# Mutating a helical minibinder against a HEAT repeat protein

The target is a HEAT repeat domain-containing protein from Anabaena variabilis, possibly just one domain of it. The binding site spans its repeated helices, where exposed phenylalanines stand among serines, asparagines and arginines.

Target sequence: GTEAAIPGLLELLKDSESNVRSSAAFALVRIGTEAAIPGLLELLKDSESNVRSSAAFALGNIGTEAAIPGLLELLKDSESNVRSSAAFALVRIGTEAAIPGLLELLKDSESNVRSSAAFALG

The starting 82-residue binder, which meets the target with helices 1 and 3: NLIREIREDLVYLFEKLVREIAKDIDEEDFEEYLDELKEVADKSDPNDIDSIFEVMNKFMNVFFKFMARYRRKKRKKKKKSQ

Modelled complex:
């Protein structure tokens, strides 16, 4: 079953291939296990933007406050998809700590990020 | 197929999430956003991992739109009760 797959999915969070790490993060969103939190937190610092974005999305859906410091840093990420995913995750967690960073995103260079910030603050 | 399962799980997760948030307003207030997400998921390639990122991005997009609409609806209800 799904729970029987958890140990394997946790190992895949450390796989050498970025698509594998992202896929594992997505699979763990459905399961919603707290066991995934440490691995996903490490992925917030991943070299690949798609992995950072997937990890932020997953942690936001789990709803863990442990992700807040890392997600706040990702509001300033070089890649727009990561900034948007961090905004999403912080709204899902429901923390006022995100408000200053979200206000900065209203001035973001990318229209998708500005839209995400406006909706997040609205 | 894992990719197909993940896509279906994202659609299911979105519906479950908005129903939890919107217990106090009508289901018709989120159906258009759920339909937008389903359309992207249905058109995505079930054998291509990049399609999952497209569905994820749409999920976040419609979630933000839903939240903005929900907050406006909630404020209007409070004003009527005054």
């Amino acid at each position: 079953g799904t729970e029987a797959a958890i140990p394997g999915l946790l190992e895949l969070l450390k796989d050498s291939e970025s698509n594998v790490r992202s896929s594992a993060a997505f699979a763990l969103v459905r399961i919603g296990t707290e066991a995934a939190i440490p691995g996903l937190l490490e992925l917030l610092k991943d070299s690949e933007s798609n992995v950072r974005s997937s990890a932020a999305f997953a942690l936001g859906n789990i709803g863990t406050e442990a992700a807040i410091p890392g997600l706040l840093e990702l509001l300033k990420d070089s890649e727009s998809n990561v900034r948007s995913s961090a905004a999403f995750a912080l709204v899902r967690i429901g923390t006022e700590a995100a408000i200053p960073g979200l206000l900065e995103l209203l001035k973001d260079s990318e229209s998708n990020v500005r839209s995400s910030a406006a909706f997040a603050l609205g | 197929n894992l990719i197909r399962e993940i896509r279906e799980d994202l659609v299911y997760l979105f519906e479950k999430l908005v129903r939890e948030i919107a217990k106090d307003i009508d289901e018709e207030d989120f159906e258009e956003y759920l339909d937008e997400l389903k359309e992207v998921a249905d058109k995505s390639d079930p054998n291509d991992i990049d399609s999952i990122f497209e569905v994820m991005n749409k999920f976040m997009n419609v979630f933000f739109k839903f939240m903005a609409r929900y907050r406006r609806k909630k404020r209007k209800k409070k004003k009527k009760s005054q």

Every structure and binding outcome here is computed by a predictive model, and none is measured. Each candidate is made from the running best and compared with it.

## The N19 edge and the phenylalanine row

What does Y12E/I49A do to the starting binder?

Prediction: Predicted affinity decreases sharply. Binder position 12 has no steady contact before or after, and A49 packs on the target's N19 as I49 did. The contacts do not explain the drop.

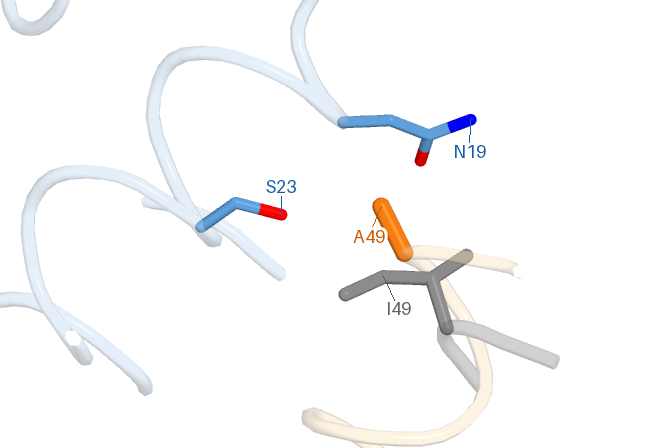
I49A beside target N19 and S23, with the old side chain gray, the new one orange and target residues blue. These views use one predicted model apiece and draw its polar contacts as dashes; a bond that most other predictions lack is treated as absent in the text.

How does M56F/M60V/F64N/K65W fare?

Prediction: It is far inferior by the score, with no reliable placement on the target. The original binder residues together cover target F26, F57, F88 and F119. Reshaping both methionines and making F64 polar probably disrupts this hydrophobic surface, though no mutation is isolated.

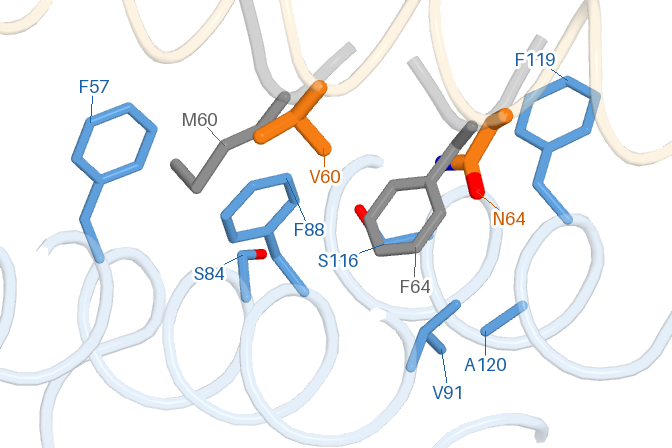
F64N and M60V laid onto the earlier pose, near target F57, F88 and F119.

What follows from I3V/L13I?

Prediction: Predicted affinity is about unchanged. Binder position 3 makes no steady contact either way. Position 13 moves from the target's N61 to its V29 and R30, apparently an even trade.

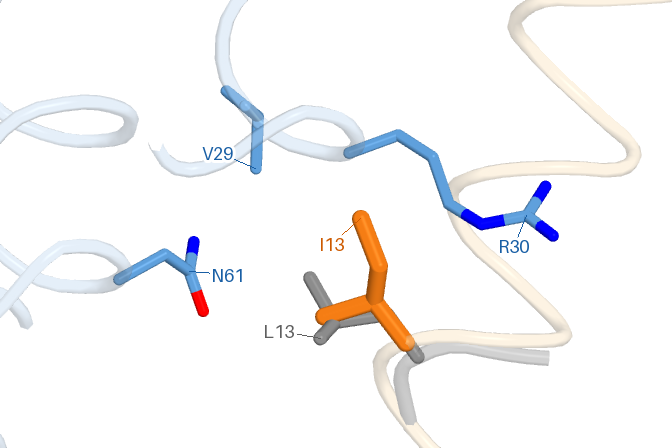
L13I among target V29, R30 and N61.

What about I3V/M56H?

Prediction: Predicted affinity decreases greatly, and the binding arrangement becomes uncertain. Since I3V appears in the preceding neutral pair, suspicion falls on M56H. The binder's flexible, nonpolar M56 lies against target F26 and F57, a setting that probably suits a polar ring poorly.

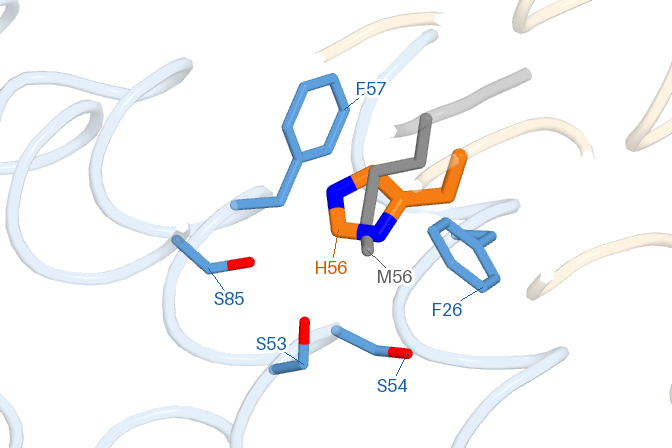
M56H with target F26, S53, F57 and S85.

## The two contact helices

How does E5T/I21Y/I49V/F59Y compare?

Prediction: Predicted affinity increases, and this becomes the running best. The binder shifts, and its new Y21 reaches the target's F119. Binder L10 gains target F26, while L13 and F14 gain target F57. Binder T5 only grazes target R30, V49 loosens on target N19, and Y59 gives up the packing F59 had on target F57 and F88. Better seating of helix 1 may outweigh these losses, but the four mutations share the credit.

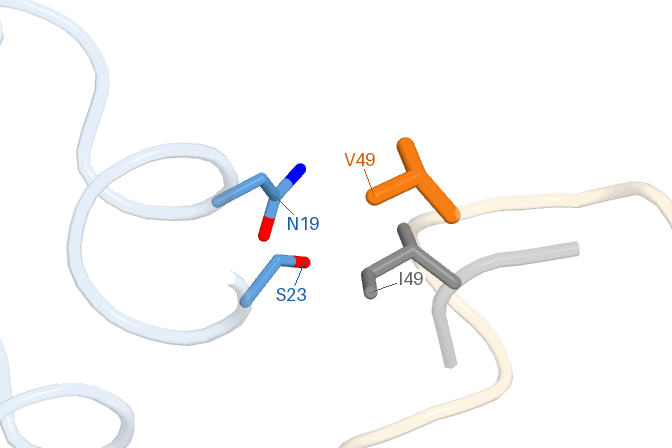
I49V next to target N19 and S23.

With those four in place, what does D9E/N57S/F64L/R71Y do?

Prediction: The candidate is much inferior by the score. Binder E9 lacks the salt bridge D9 made to target R30, S57 leaves target N81, and L64 misses target F88. Binder Y71 loses the arginine's hydrogen bond to the target's F119 backbone. Any of these losses could contribute.

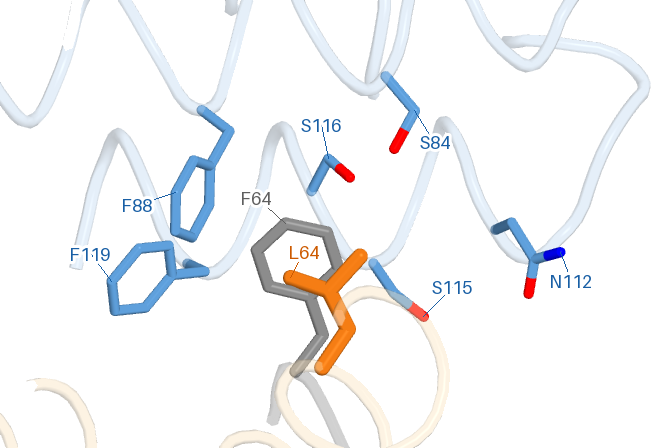
F64L facing target F88, S115, S116 and F119.

What happens with L10Q/E20Q/F53V/F63Y?

Prediction: Predicted affinity decreases steeply, and the model cannot place the binder with confidence. The mutations add polarity where binder L10 and F63 meet target phenylalanines, remove the charge pairing binder E20 with target R92, and shrink the residue against target N50. Their effects cannot be separated.

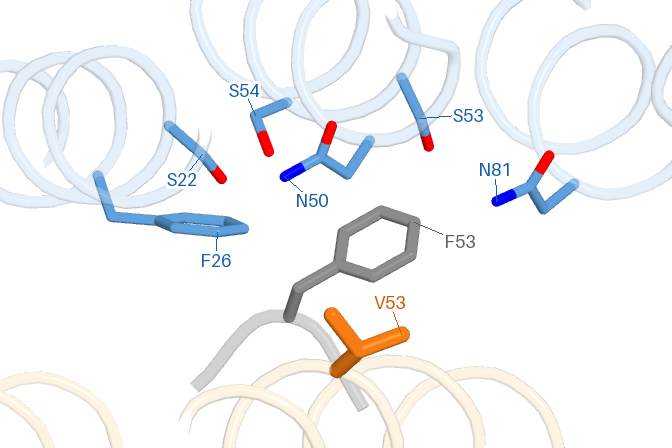
F53V laid onto the earlier pose, near target N50, S53 and N81.

Where does I52M/N61I leave the binder?

Prediction: It is far inferior by the score. Binder M52 still packs on target F26, and I61 sits more firmly on target N112. Elsewhere, the binder's D50 loses its hydrogen bond to target N19, which may explain only part of so large a drop.

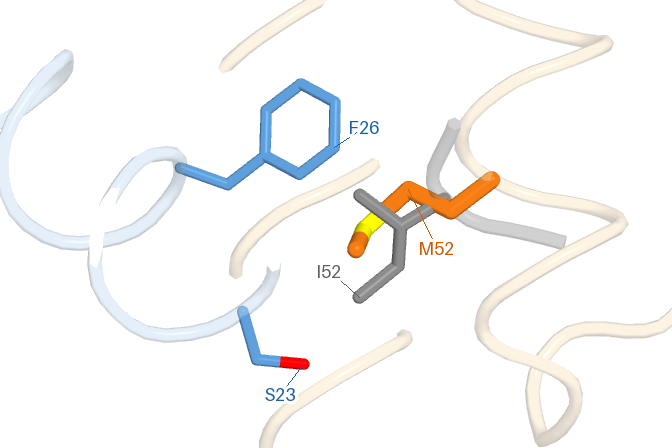
I52M beside target S23 and F26.

What is the effect of F14Y/L17E/Y33F/A68R?

Prediction: A large decrease in predicted affinity, with no dependable pose. Binder positions 33 and 68 have no steady contact in the running best, whereas F14 lies on target F57 and L17 on target F88 and R92. Glutamate could pair with that arginine, but burying its charge beside a phenylalanine may cost more.

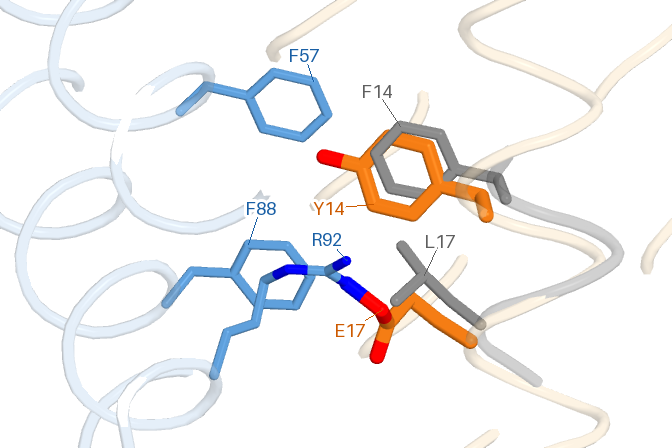
F14Y and L17E with target F57, F88 and R92.

And V49A/V62E?

Prediction: The two designs are roughly level by the score, so the running best stays. Binder position 49 brushes target N19 and S23 with either side chain, and position 62 makes no steady contact. Alanine thus seems tolerable at 49, at least in this background.

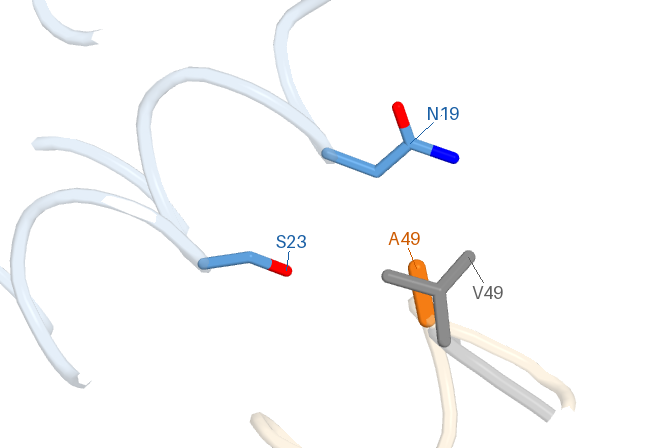
V49A near target N19 and S23.

## Helix 3 and the target's polar groups

What comes of Y21S/D50N/M60R/R71Y?

Prediction: Predicted affinity decreases heavily, and the complex is no longer confidently modelled. Binder Y21 and R71, both contacts to target F119, are replaced, as is D50, the hydrogen-bond partner of target N19. M60R also brings a charge to a spot that packs on target S85 and F88, probably a poor match.

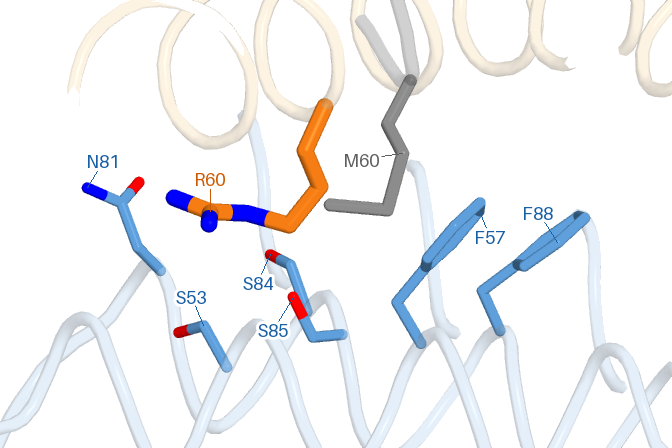
M60R among target F57, S84, S85 and F88.

How does F53Q/R71H perform?

Prediction: By the score it is greatly inferior. Binder Q53 packs on target F26 and N50 and hydrogen-bonds to target S53. Binder H71, however, makes no steady contact, losing target F119 and G122. Histidine may be too short to reach them, though the glutamine could also share the blame.

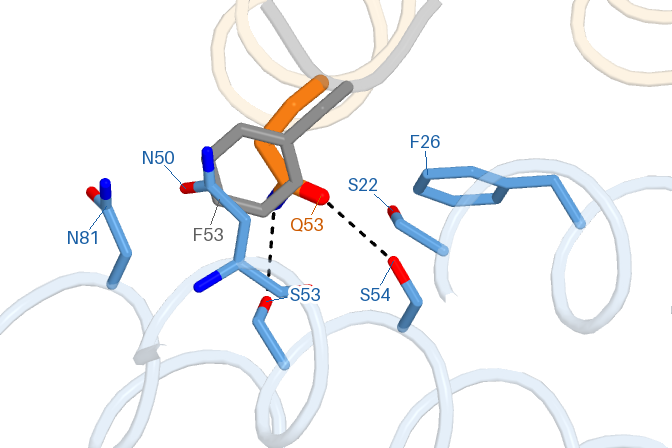
F53Q with target F26, N50, S53 and N81.

What does L13I/F53N give?

Prediction: It is superior by the score and becomes the running best. Binder I13 keeps target F57 and exchanges target N61 for V29, a hydrophobic partner. Binder N53 packs on target F26 and N50 and hydrogen-bonds to target S22 and the N50 backbone. A short amide plausibly suits this polar patch better than a phenyl ring. The earlier neutral pair containing L13I points toward F53N, but that background differs, so neither is isolated.

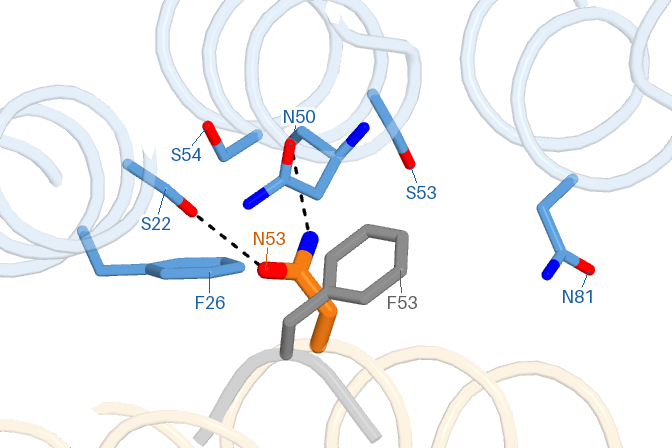
F53N with target S22, F26 and N50.

## Packing along the aromatic face

Building on that pair, what does I52V/M56H do?

Prediction: Predicted affinity decreases sharply, and no trustworthy pose emerges. Binder I52 and M56 both rest on target F26, so shortening one and making the other polar probably weakens the same patch twice.

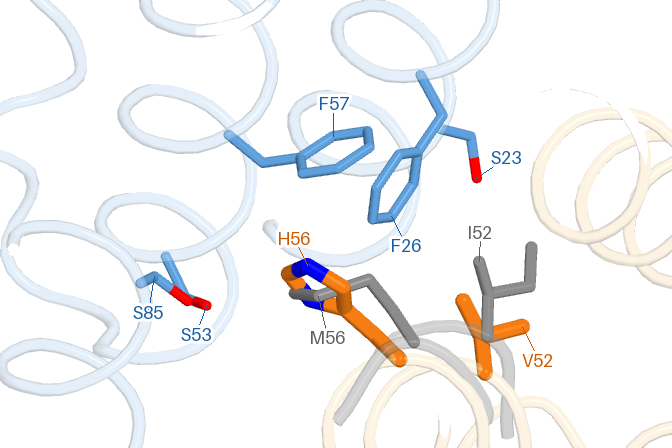
M56H and I52V around target F26 and F57.

What results from D9G/I13V/F63H/R71K?

Prediction: This candidate is far inferior by the score. Binder G9 cannot form the salt bridge to target R30, V13 loses target V29, and H63 only skims target F88 and F119. Binder K71 keeps the backbone hydrogen bond to target F119 but loses G122. The cost is probably spread over several thinned contacts.

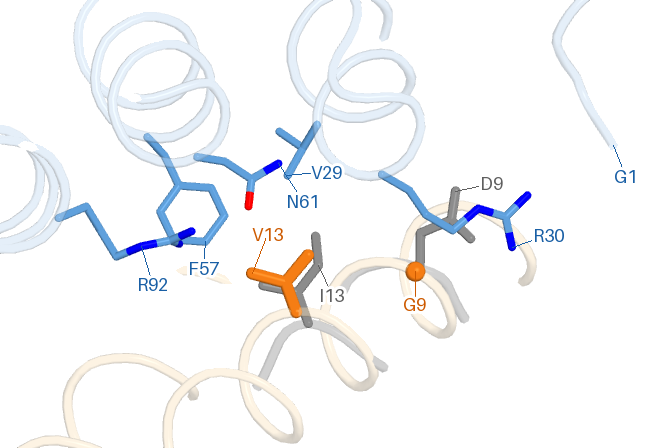
I13V and D9G near target V29, R30 and F57.

How does V49E/M56H turn out?

Prediction: The decrease in predicted affinity is large. Binder E49 lands near the target's E48, where like charges repel. Binder H56 hydrogen-bonds to target S85 in place of packing on F26 and F57. The pose shifts, and binder L10 and F14 also leave target F57. The new hydrogen bond appears not to repay these costs.

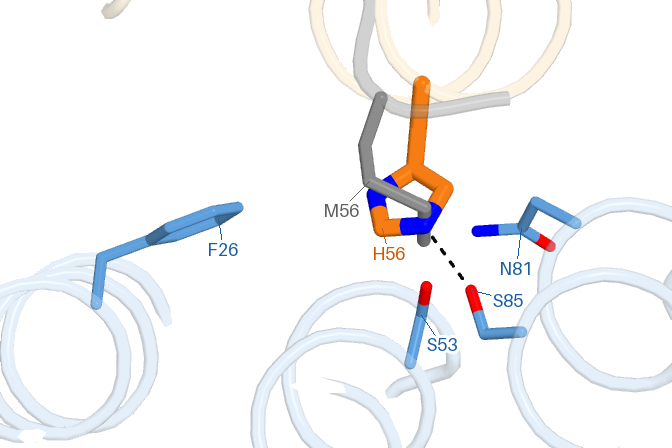
M56H near target F26, S53 and S85, with the old binder laid onto the new pose.

What about F14L/I52A?

Prediction: It is much inferior by the score. Binder L14 loses target F57 and F88, while A52 leaves target F26 and merely brushes N50. The bond from binder D50 to target N19 also disappears. Despite new contacts from binder L2, the smaller side chains seem to leave the aromatic face underfilled.

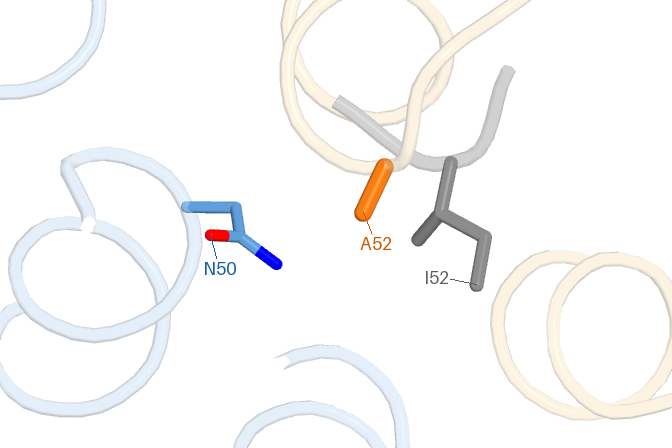
I52A near target N50, with the old binder laid onto the new pose.

What does Y12F/E20I/F63Y/F64Y change?

Prediction: Predicted affinity decreases greatly, leaving the binder's position in doubt. Binder Y12 and E20 lie at the target's R30 and R92, and both lose polar groups. Binder F63 and F64 pack on target F88 and F119, where added hydroxyls may be crowded or lack partners.

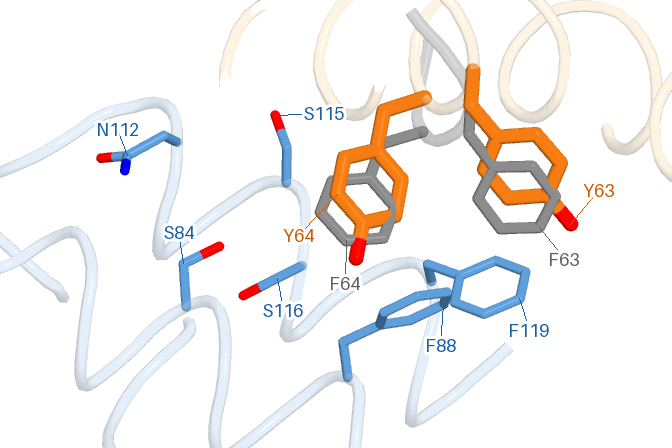
F64Y and F63Y laid onto the earlier pose, near target F88, S116 and F119.

How does L2F/M56L/N57V/F63L compare?

Prediction: It is far inferior by the score, although much of the packing survives. Binder F2 gains target V20 and S23, L56 keeps target F26 and F57, and V57 adds target N112. However, binder L63 loses target F119, and binder N53 loses its bond to the target's N50 backbone. These losses may matter, but they do not clearly account for the size of the drop.

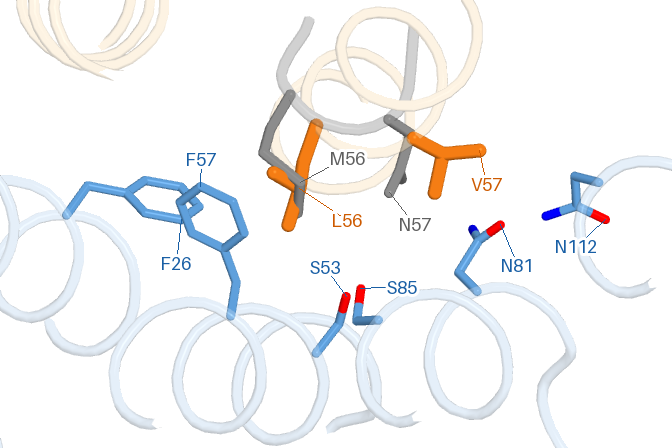
M56L and N57V with target F26, F57, N81 and N112.

## The whole interface

The best design carries E5T/L13I/I21Y/I49V/F53N/F59Y. It is far superior to the start by the score, and its predicted interface is confident.

Its sequence: NLIRTIREDLVYIFEKLVREYAKDIDEEDFEEYLDELKEVADKSDPNDVDSINEVMNKYMNVFFKFMARYRRKKRKKKKKSQ

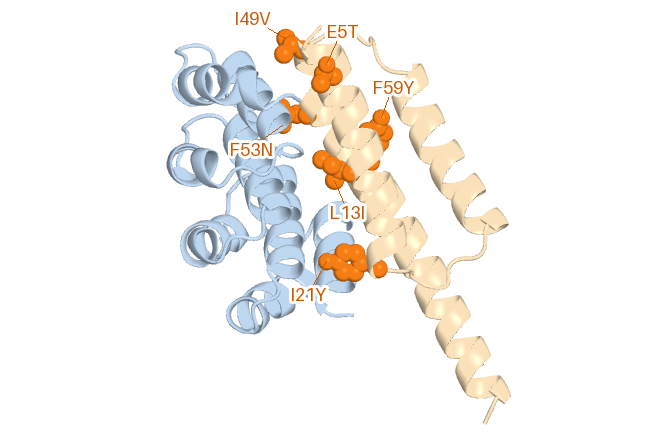
The final complex, with the target pale blue, the binder pale orange and side chains that differ from the start as orange spheres.

The predictions favor continuous hydrophobic cover over the target's F26, F57, F88 and F119. Binder helix 1 supplies I6, L10, I13, F14, L17 and Y21, and helix 3 supplies I52, M56, M60, F63 and F64. Flexible methionines at 56 and 60 and phenylalanines at 14, 63 and 64 are worth keeping, though the evidence comes from combined mutations.

Around that core, the favored design has specific polar partners: binder D9 for target R30, D50 for target N19, N53 for target S22 and the N50 backbone, and R71 for the target's F119 backbone. Binder position 49 accepts a small nonpolar residue.

The predictions argue against histidine at binder position 56, shrinking or charging the residues on the phenylalanine row, replacing R71, and placing an acid near the target's E48.